The starting design is a 63-residue minibinder that lays its first helix across an HD domain-containing protein from Bacillota, with further contacts from its second helix and tail loop.

Target sequence: MFLANVLNEPDCQPIKKSYEQWFTFMEENVEFWLPDSEWHTKTHCARVLLLVLLIGNQKGLSDDEMAALAMTAVFHDSRRLDDGIDKGHGSRAAEYYKNYCHEHDLPYDEQTYYITYYHDQDDSLGLSEIKKSPNLNERAILLYQVFKDADALDRFRLGPDGLDVRFLRTEEARQLVDFAKDLLCKSSETNA

Starting binder: MTEAERRAAARASSRPLIEFLHQLALARLQAEVASGRGTEATRRQIRKIRRMLRTGDFKPFRR

The two are predicted to dock like this:
């Protein structure tokens, strides 16, 4: 299982079982559009999955909130066309999530849809659209920020300057900067 | 094994997570009813989820 050695670290113990269930779900059920680079896209999604579970656990989020973040993590890049700037992949992933719930009788969660849809957009747009929705509240704003931080933390895969840590939104994410860098090294060793 | 059989096996291995997600949705809907915000649609959805959890009869495993 990808990141198995990292999951044995003490800080990962509270979320180890949840990561294993969601990673298995992603591997076996979520279809990714990239035919030859799905592994790289899936490894990014797996690291983001681990990071949302760590941040969410540290913040004491509810089971519902943790599930929304994990579902977002496993779907958010599933409809990318390439590894570059792929405008619109967030909206395509959100529609795939929505259709997946319908086809597989999974409970649809509007928070998951909006966070997935706007994960590739500027914060101001994503926050504005969440605030406009009559079915969402301030908890969805928090979840959007948590997800964007977890996704941002994996930007160190782009190089040491991939993320300006001053733009992190949560204290929990700021405390995970060194962990996120180490996670990439450990990912590369597992894959090598 | 066929690709259809592999996909069916994968969905079966994910059943505990799928059941957990339905339990979470059920709890949300029951809270809506308890707070006085439940509609007839809310109550119908509760009955549907309870049936699925009791029987184990989820759409992904029937197709």
């Amino acid at each position: 299982m990808f990141l198995a050695n990292v999951l044995n670290e003490p800080d990962c113990q509270p979320i180890k079982k949840s990561y294993e269930q969601w990673f298995t779900f992603m591997e076996e059920n979520v279809e990714f559009w990239l035919p030859d680079s799905e592994w790289h896209t899936k490894t990014h999604c797996a690291r983001v999955l681990l990071l949302v579970l760590l941040i969410g656990n540290q913040k004491g989020l509810s089971d519902d909130e943790m599930a929304a973040l994990a579902m977002t993590a496993v779907f958010h890049d599933s409809r990318r066309l390439d590894d570059g700037i792929d405008k619109g992949h967030g909206s395509r992933a959100a529609e795939y999530y929505k259709n997946y719930c319908h086809e597989h009788d999974l409970p649809y969660d509007e928070q998951t849809y909006y966070i997935t849809y706007y994960h590739d957009q500027d914060d101001s747009l994503g926050l504005s659209e969440i605030k406009k929705s009559p079915n969402l509240n301030e908890r969805a704003i928090l979840l959007y920020q948590v997800f964007k931080d977890a996704d941002a933390l994996d930007r160190f895969r782009l190089g040491p300057d991939g993320l300006d840590v001053r733009f992190l939104r949560t204290e929990e994410a700021r405390q995970l900067v060194d962990f996120a860098k180490d996670l990439l090294c450990k990912s590369s060793e597992t894959n090598a | 094994m066929t690709e259809a059989e592999r996909r069916a096996a994968a969905r079966a291995s994910s059943r505990p997570l799928i059941e957990f997600l339905h339990q979470l949705a059920l709890a949300r809907l029951q809270a809506e009813v308890a707070s006085g915000r439940g509609t007839e649609a809310t109550r119908r959805q509760i009955r549907k989820i309870r049936r699925m959890l009791r029987t184990g009869d989820f759409k992904p495993f029937r197709r």

Along the binder's first helix, Leu17 and Leu21 meet target Trp22 and nearby hydrophobic residues, while Phe20, Leu24 and Arg28 face the target's acidic Asp63 and Asp64. All structures and binding effects here are computed, so treat them as plausible estimates rather than measurements.

The first variant is His22Leu. The binder's histidine hydrogen-bonds to the backbone of target Asp105 and rests against target Pro107. Predicted binding is about the same. Leucine keeps only the proline contact, so the hydrogen bond seems dispensable. The starting design remains the running best.

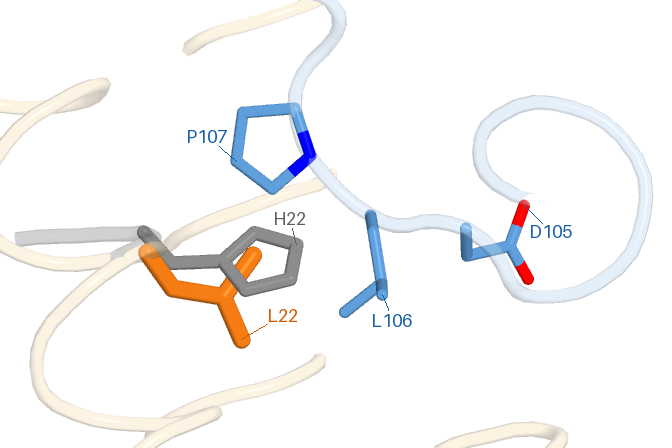
His22Leu, with the old side chain gray, the new one orange, and target Asp105, Leu106 and Pro107 blue. These views use one predicted model apiece and draw its polar contacts as dashes; only those that persist from model to model count as bonds in the text.

Lys48Thr replaces a second-helix lysine that forms a salt bridge with target Asp105. The predicted effect is neutral, and lysine stays. Threonine makes no lasting contact, while binder Leu21 picks up target Pro107. Surface salt bridges compete with water, which may explain the indifference.

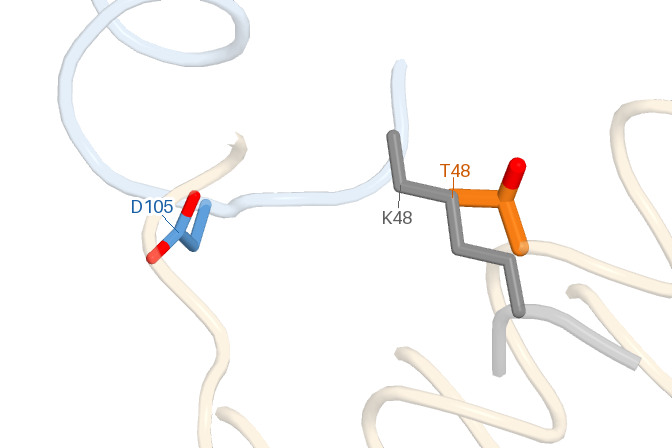
Lys48Thr beside target Asp105.

Leu21Glu changes the leucine lying against target Trp22 and Leu106. The modelled interaction gets far weaker, and the binder can no longer be placed reliably. Burying a carboxylate among hydrophobic side chains is probably too costly.

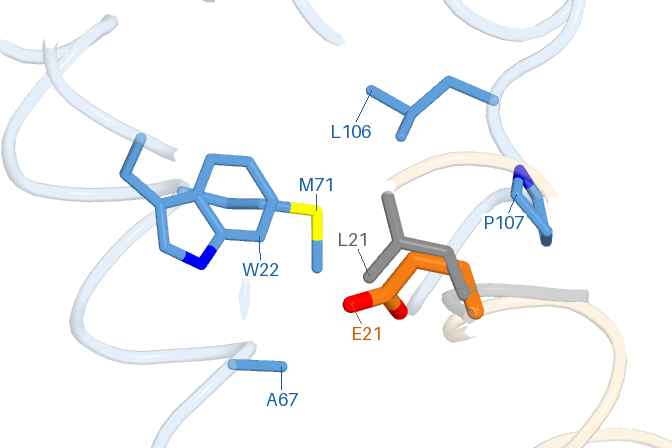
Leu21Glu with target Trp22, Ala67, Met71, Leu106 and Pro107.

Next, Leu21Tyr alters the same leucine, together with Arg28Glu, at an arginine that salt-bridges to target Asp64. The pair is expected to hurt badly, and the binding arrangement becomes uncertain. Tyrosine may be too bulky and glutamate may repel the aspartate, but their effects cannot be separated.

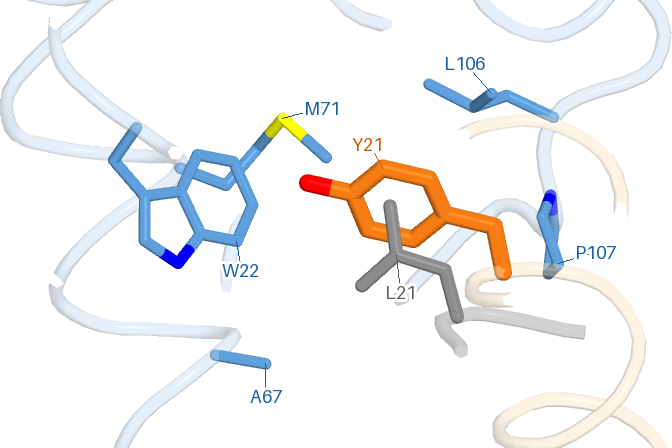
Leu21Tyr, laid onto the earlier design's pose, with target Trp22, Ala67, Met71, Leu106 and Pro107.

Leu24Phe and Lys59Glu also come together. The leucine touches target Asp63 and Asp64, and the tail lysine lies against target Asp105. Predicted binding is much weaker. Phenylalanine keeps only Asp64, glutamate finds no steady partner, and binder Ile18 loses target Leu106. An awkward ring and charge repulsion could both contribute.

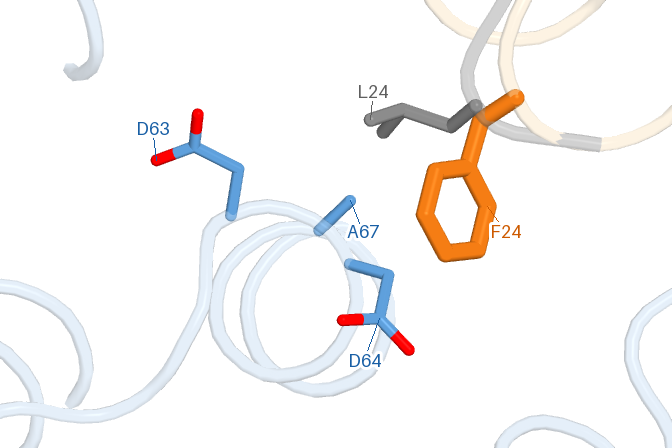
Leu24Phe with target Asp63, Asp64 and Ala67.

Arg28Phe puts an aromatic ring in place of the arginine paired with target Asp64. The predicted effect is negative. Phenylalanine does not engage the target, so the lost salt bridge is the likely cost.

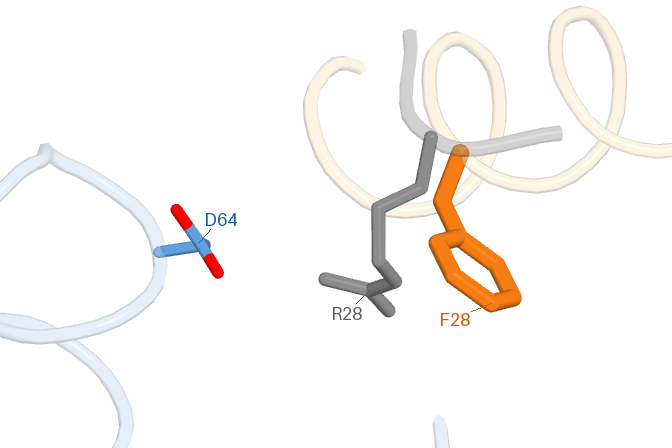
Arg28Phe beside target Asp64.

Leu24Phe now appears alone, at the leucine spanning target Asp63 and Asp64. It is inferior to the running best by the score. The ring again touches only Asp64, while binder Leu21 gains target Pro107 and binder Pro60 loses target His104. Leucine apparently fits better, and the milder drop suggests that Lys59Glu added harm of its own earlier.

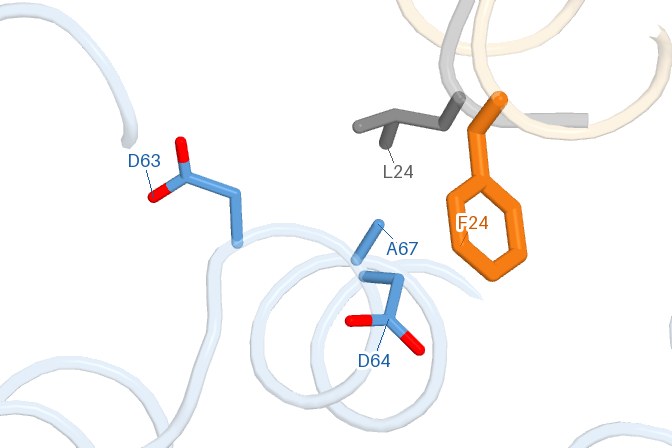
Leu24Phe near target Asp63, Asp64 and Ala67.

Ala10Val enlarges a first-helix residue touching target Glu28. The modelled interaction is essentially unchanged, so alanine stays. Valine contacts target Thr24 instead, binder His22 gains target Leu106, and binder Pro60 loses target His104, in what looks like an even trade.

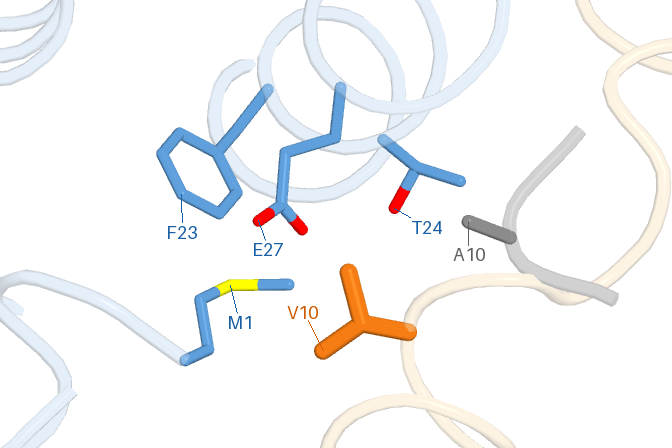
Ala10Val, with the old binder laid onto the new pose, near target Met1, Phe23, Thr24 and Glu27.

One helical turn along, Ser13Ile replaces a serine that hydrogen-bonds to target Glu28. This is expected to help, and it becomes the running best. Isoleucine settles against target Thr24, and binder Lys59 gains a salt bridge to target Asp105. Nonpolar packing here may be worth more than an exposed hydrogen bond.

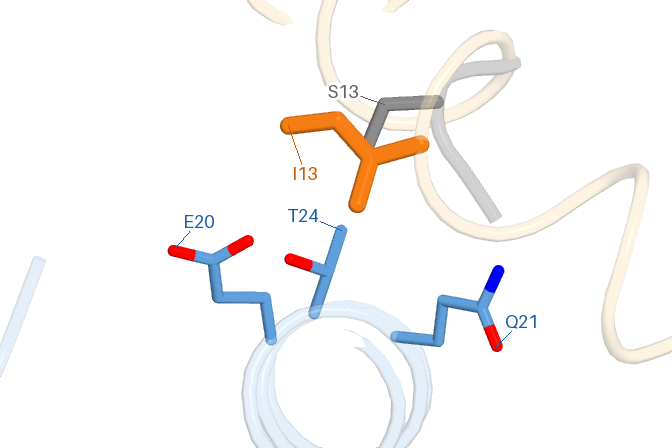
Ser13Ile, with the old binder laid onto the new pose, near target Glu20, Gln21 and Thr24.

On that background, Lys59Arg changes the lysine that now touches target His104 and pairs with target Asp105. Predicted binding hardly moves, and the mutation is not kept. Arginine retains those contacts and adds a hydrogen bond to the backbone of target Glu103, so either positive side chain seems adequate.

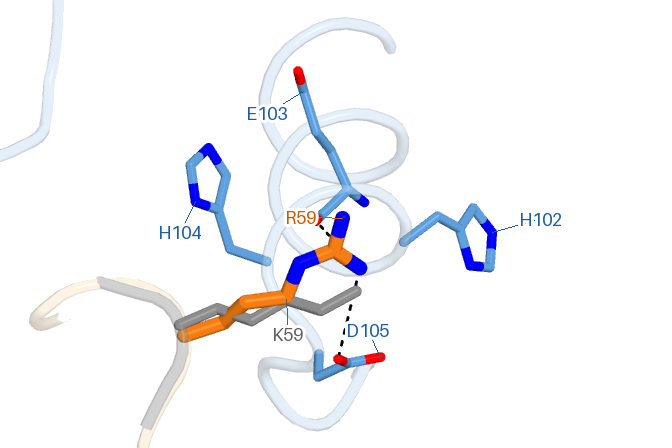
Lys59Arg with target His102, Glu103, His104 and Asp105.

Leu17Thr alters the leucine nestled among target Gln21, Trp22 and Phe25. The predicted effect is strongly negative, with no dependable placement of the binder. Threonine is shorter and more polar, and probably cannot cover this aromatic surface.

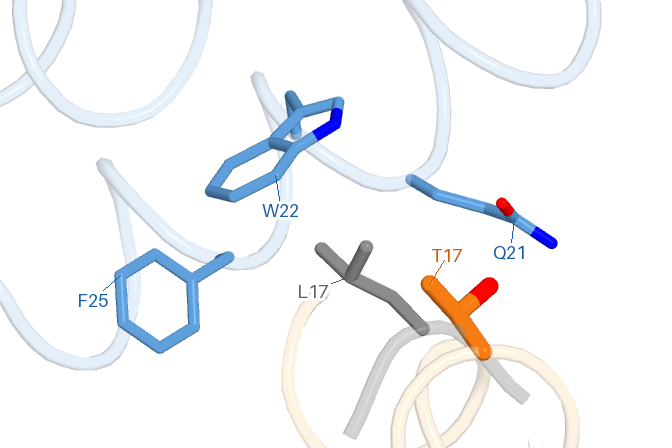
Leu17Thr, laid onto the earlier design's pose, with target Gln21, Trp22 and Phe25.

Ser14Thr adds a methyl group to a serine that touches target Phe25 in the running best. The modelled interaction gets stronger, and the mutation is carried forward with Ser13Ile. Threonine reaches both Thr24 and Phe25 on the target, plausibly filling a small gap, although binder Met52 loses its packing against target Asp105.

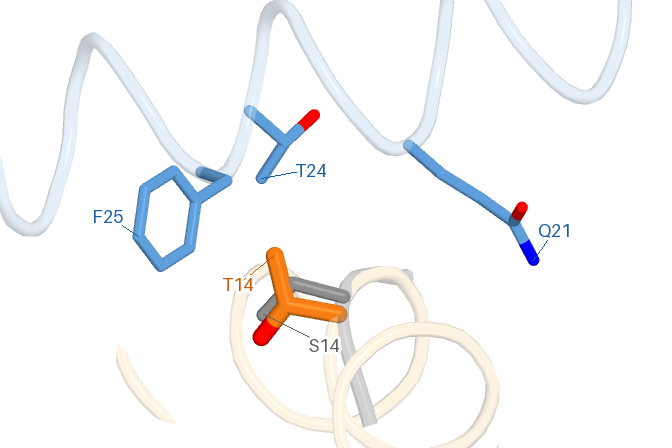
Ser14Thr with target Gln21, Thr24 and Phe25.

Leu17Trp brings a larger hydrophobic group to the leucine's site against target Gln21, Trp22 and Phe25. It is far inferior by the score, and no convincing complex emerges. The indole presumably needs more room than the site offers.

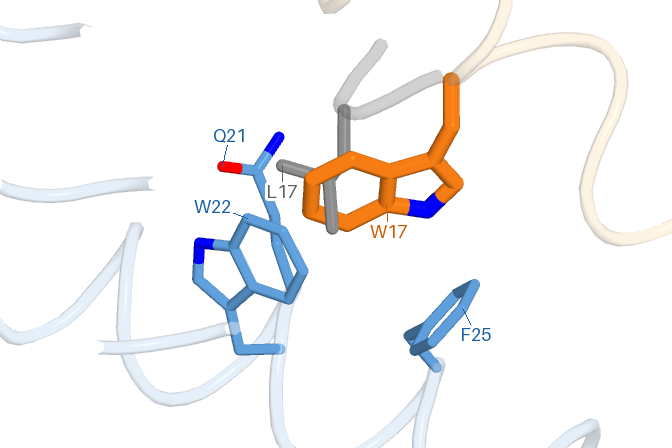
Leu17Trp with target Gln21, Trp22 and Phe25.

The next variant combines Phe20Arg and Phe61Leu. Binder Phe20 leans on target Asp63, while Phe61 in the tail has no stable contact. Predicted binding is stronger, and both mutations join the running best. Arginine forms a salt bridge with Asp63, and leucine tucks among target Phe25, Asn29, His104 and Leu106. Binder Leu21 gains target Pro107, the backbone of binder Arg62 hydrogen-bonds to target Tyr100, and binder Arg63 bonds to the backbone of target Glu27. Charge pairing and a docked tail are both plausible causes, but neither mutation is tested alone.

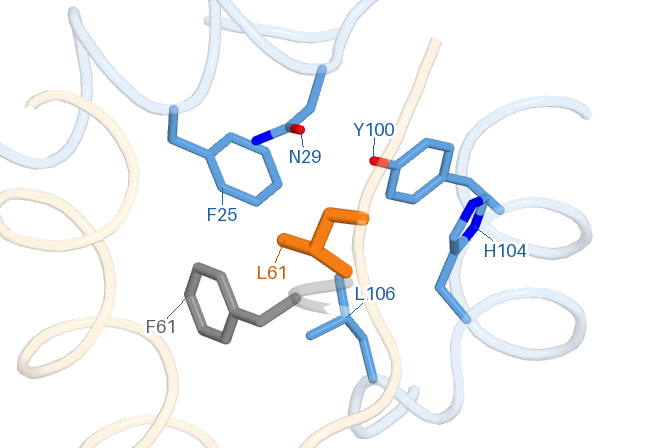
Phe61Leu, with the old binder laid onto the new pose, near target Phe25, Asn29, Tyr100, His104 and Leu106.

Leu17Glu places an acid where leucine now contacts target Gln21 and Trp22. It is expected to hurt severely. Glutamate keeps only Trp22, and binder Ile18, Leu24 and Leu61 lose target Leu106, Asp63 and Phe25, respectively. A charge at this hydrophobic site seems to unsettle the wider interface.

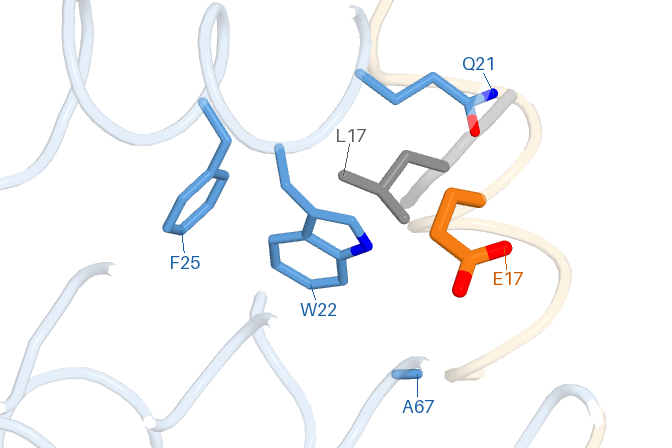
Leu17Glu with target Gln21, Trp22, Phe25 and Ala67.

Leu21Lys puts a positive charge where leucine touches target Trp22 and Pro107. The modelled interaction gets much weaker, leaving the binder's position unresolved. Taken with the earlier substitutions, this suggests a site suited to a medium-sized nonpolar side chain.

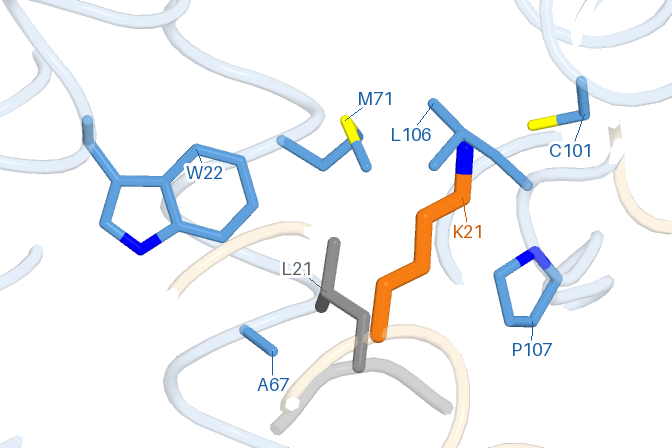
Leu21Lys, laid onto the earlier design's pose, with target Trp22, Ala67, Met71, Cys101, Leu106 and Pro107.

Arg20Asn and Leu61Lys change the arginine paired with target Asp63 and the leucine among target Phe25, Asn29, His104 and Leu106. The predicted effect is negative. Neither new residue holds a contact, and binder Lys59 lets go of target Glu103 and His104, although binder Pro60 picks up the latter. Losing the salt bridge, the tail packing or both could be responsible.

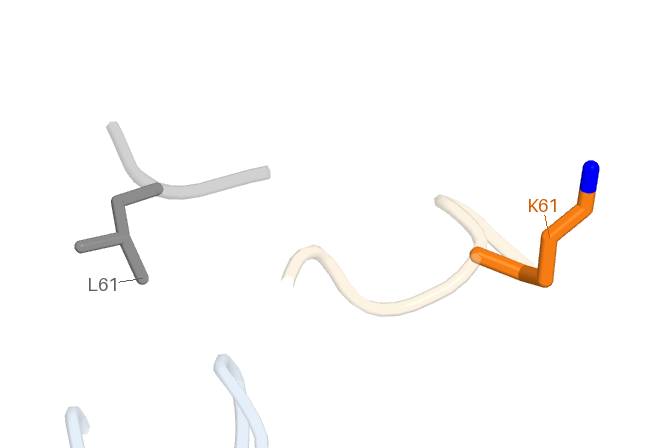
Leu61Lys, with the old binder laid onto the new pose and no target residue near enough to draw.

Met52Lys replaces a second-helix methionine that only grazes target Asp105. Predicted binding stays level, so methionine remains. Lysine forms a salt bridge with Asp105 and a hydrogen bond to its backbone, but binder His22 loses its own bond there. Binder Leu21 and Leu61 also shed some packing, so gains and losses may cancel.

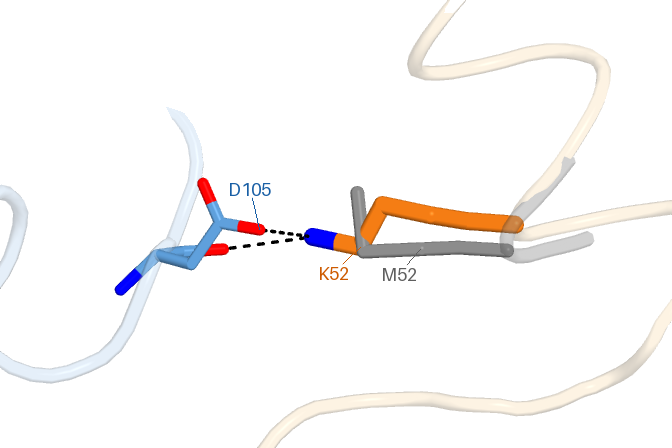
Met52Lys beside target Asp105.

The best design overall carries Ser13Ile, Ser14Thr, Phe20Arg and Phe61Leu. Its predicted binding is far stronger than that of the start, and its interface is modelled with confidence.

Final binder: MTEAERRAAARAITRPLIERLHQLALARLQAEVASGRGTEATRRQIRKIRRMLRTGDFKPLRR

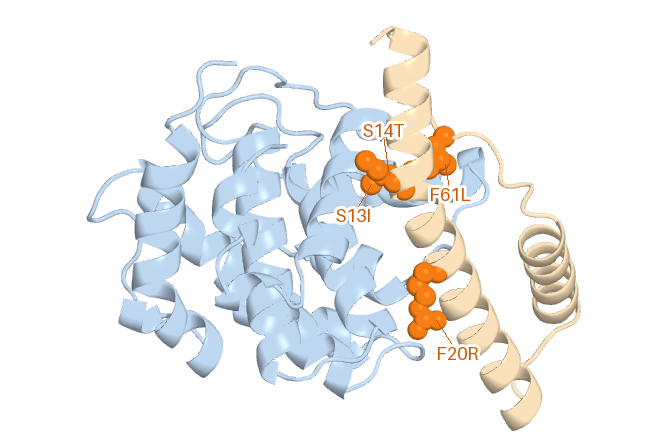
The final complex, with the target pale blue, the binder pale orange and side chains that differ from the start as orange spheres.

For this target, the predictions favor leucines at binder positions 17 and 21, against target Trp22. Avoid charge at either, and threonine or tryptophan at 17. Beside this core, they favor Ile13 and Thr14, whose branched side chains cover the target helix around Thr24 and Phe25, and leucine over phenylalanine at binder position 24.

They also favor the combination of binder Arg20, facing target Asp63, and Leu61, seating the tail by target Phe25 and Leu106. Arginine is preferred to phenylalanine at binder position 28, although its salt bridge is absent from the final model, and position 59 is probably best kept positive. Adding or removing individual polar contacts around target Asp105 otherwise makes little predicted difference, so preserve the hydrophobic fit first.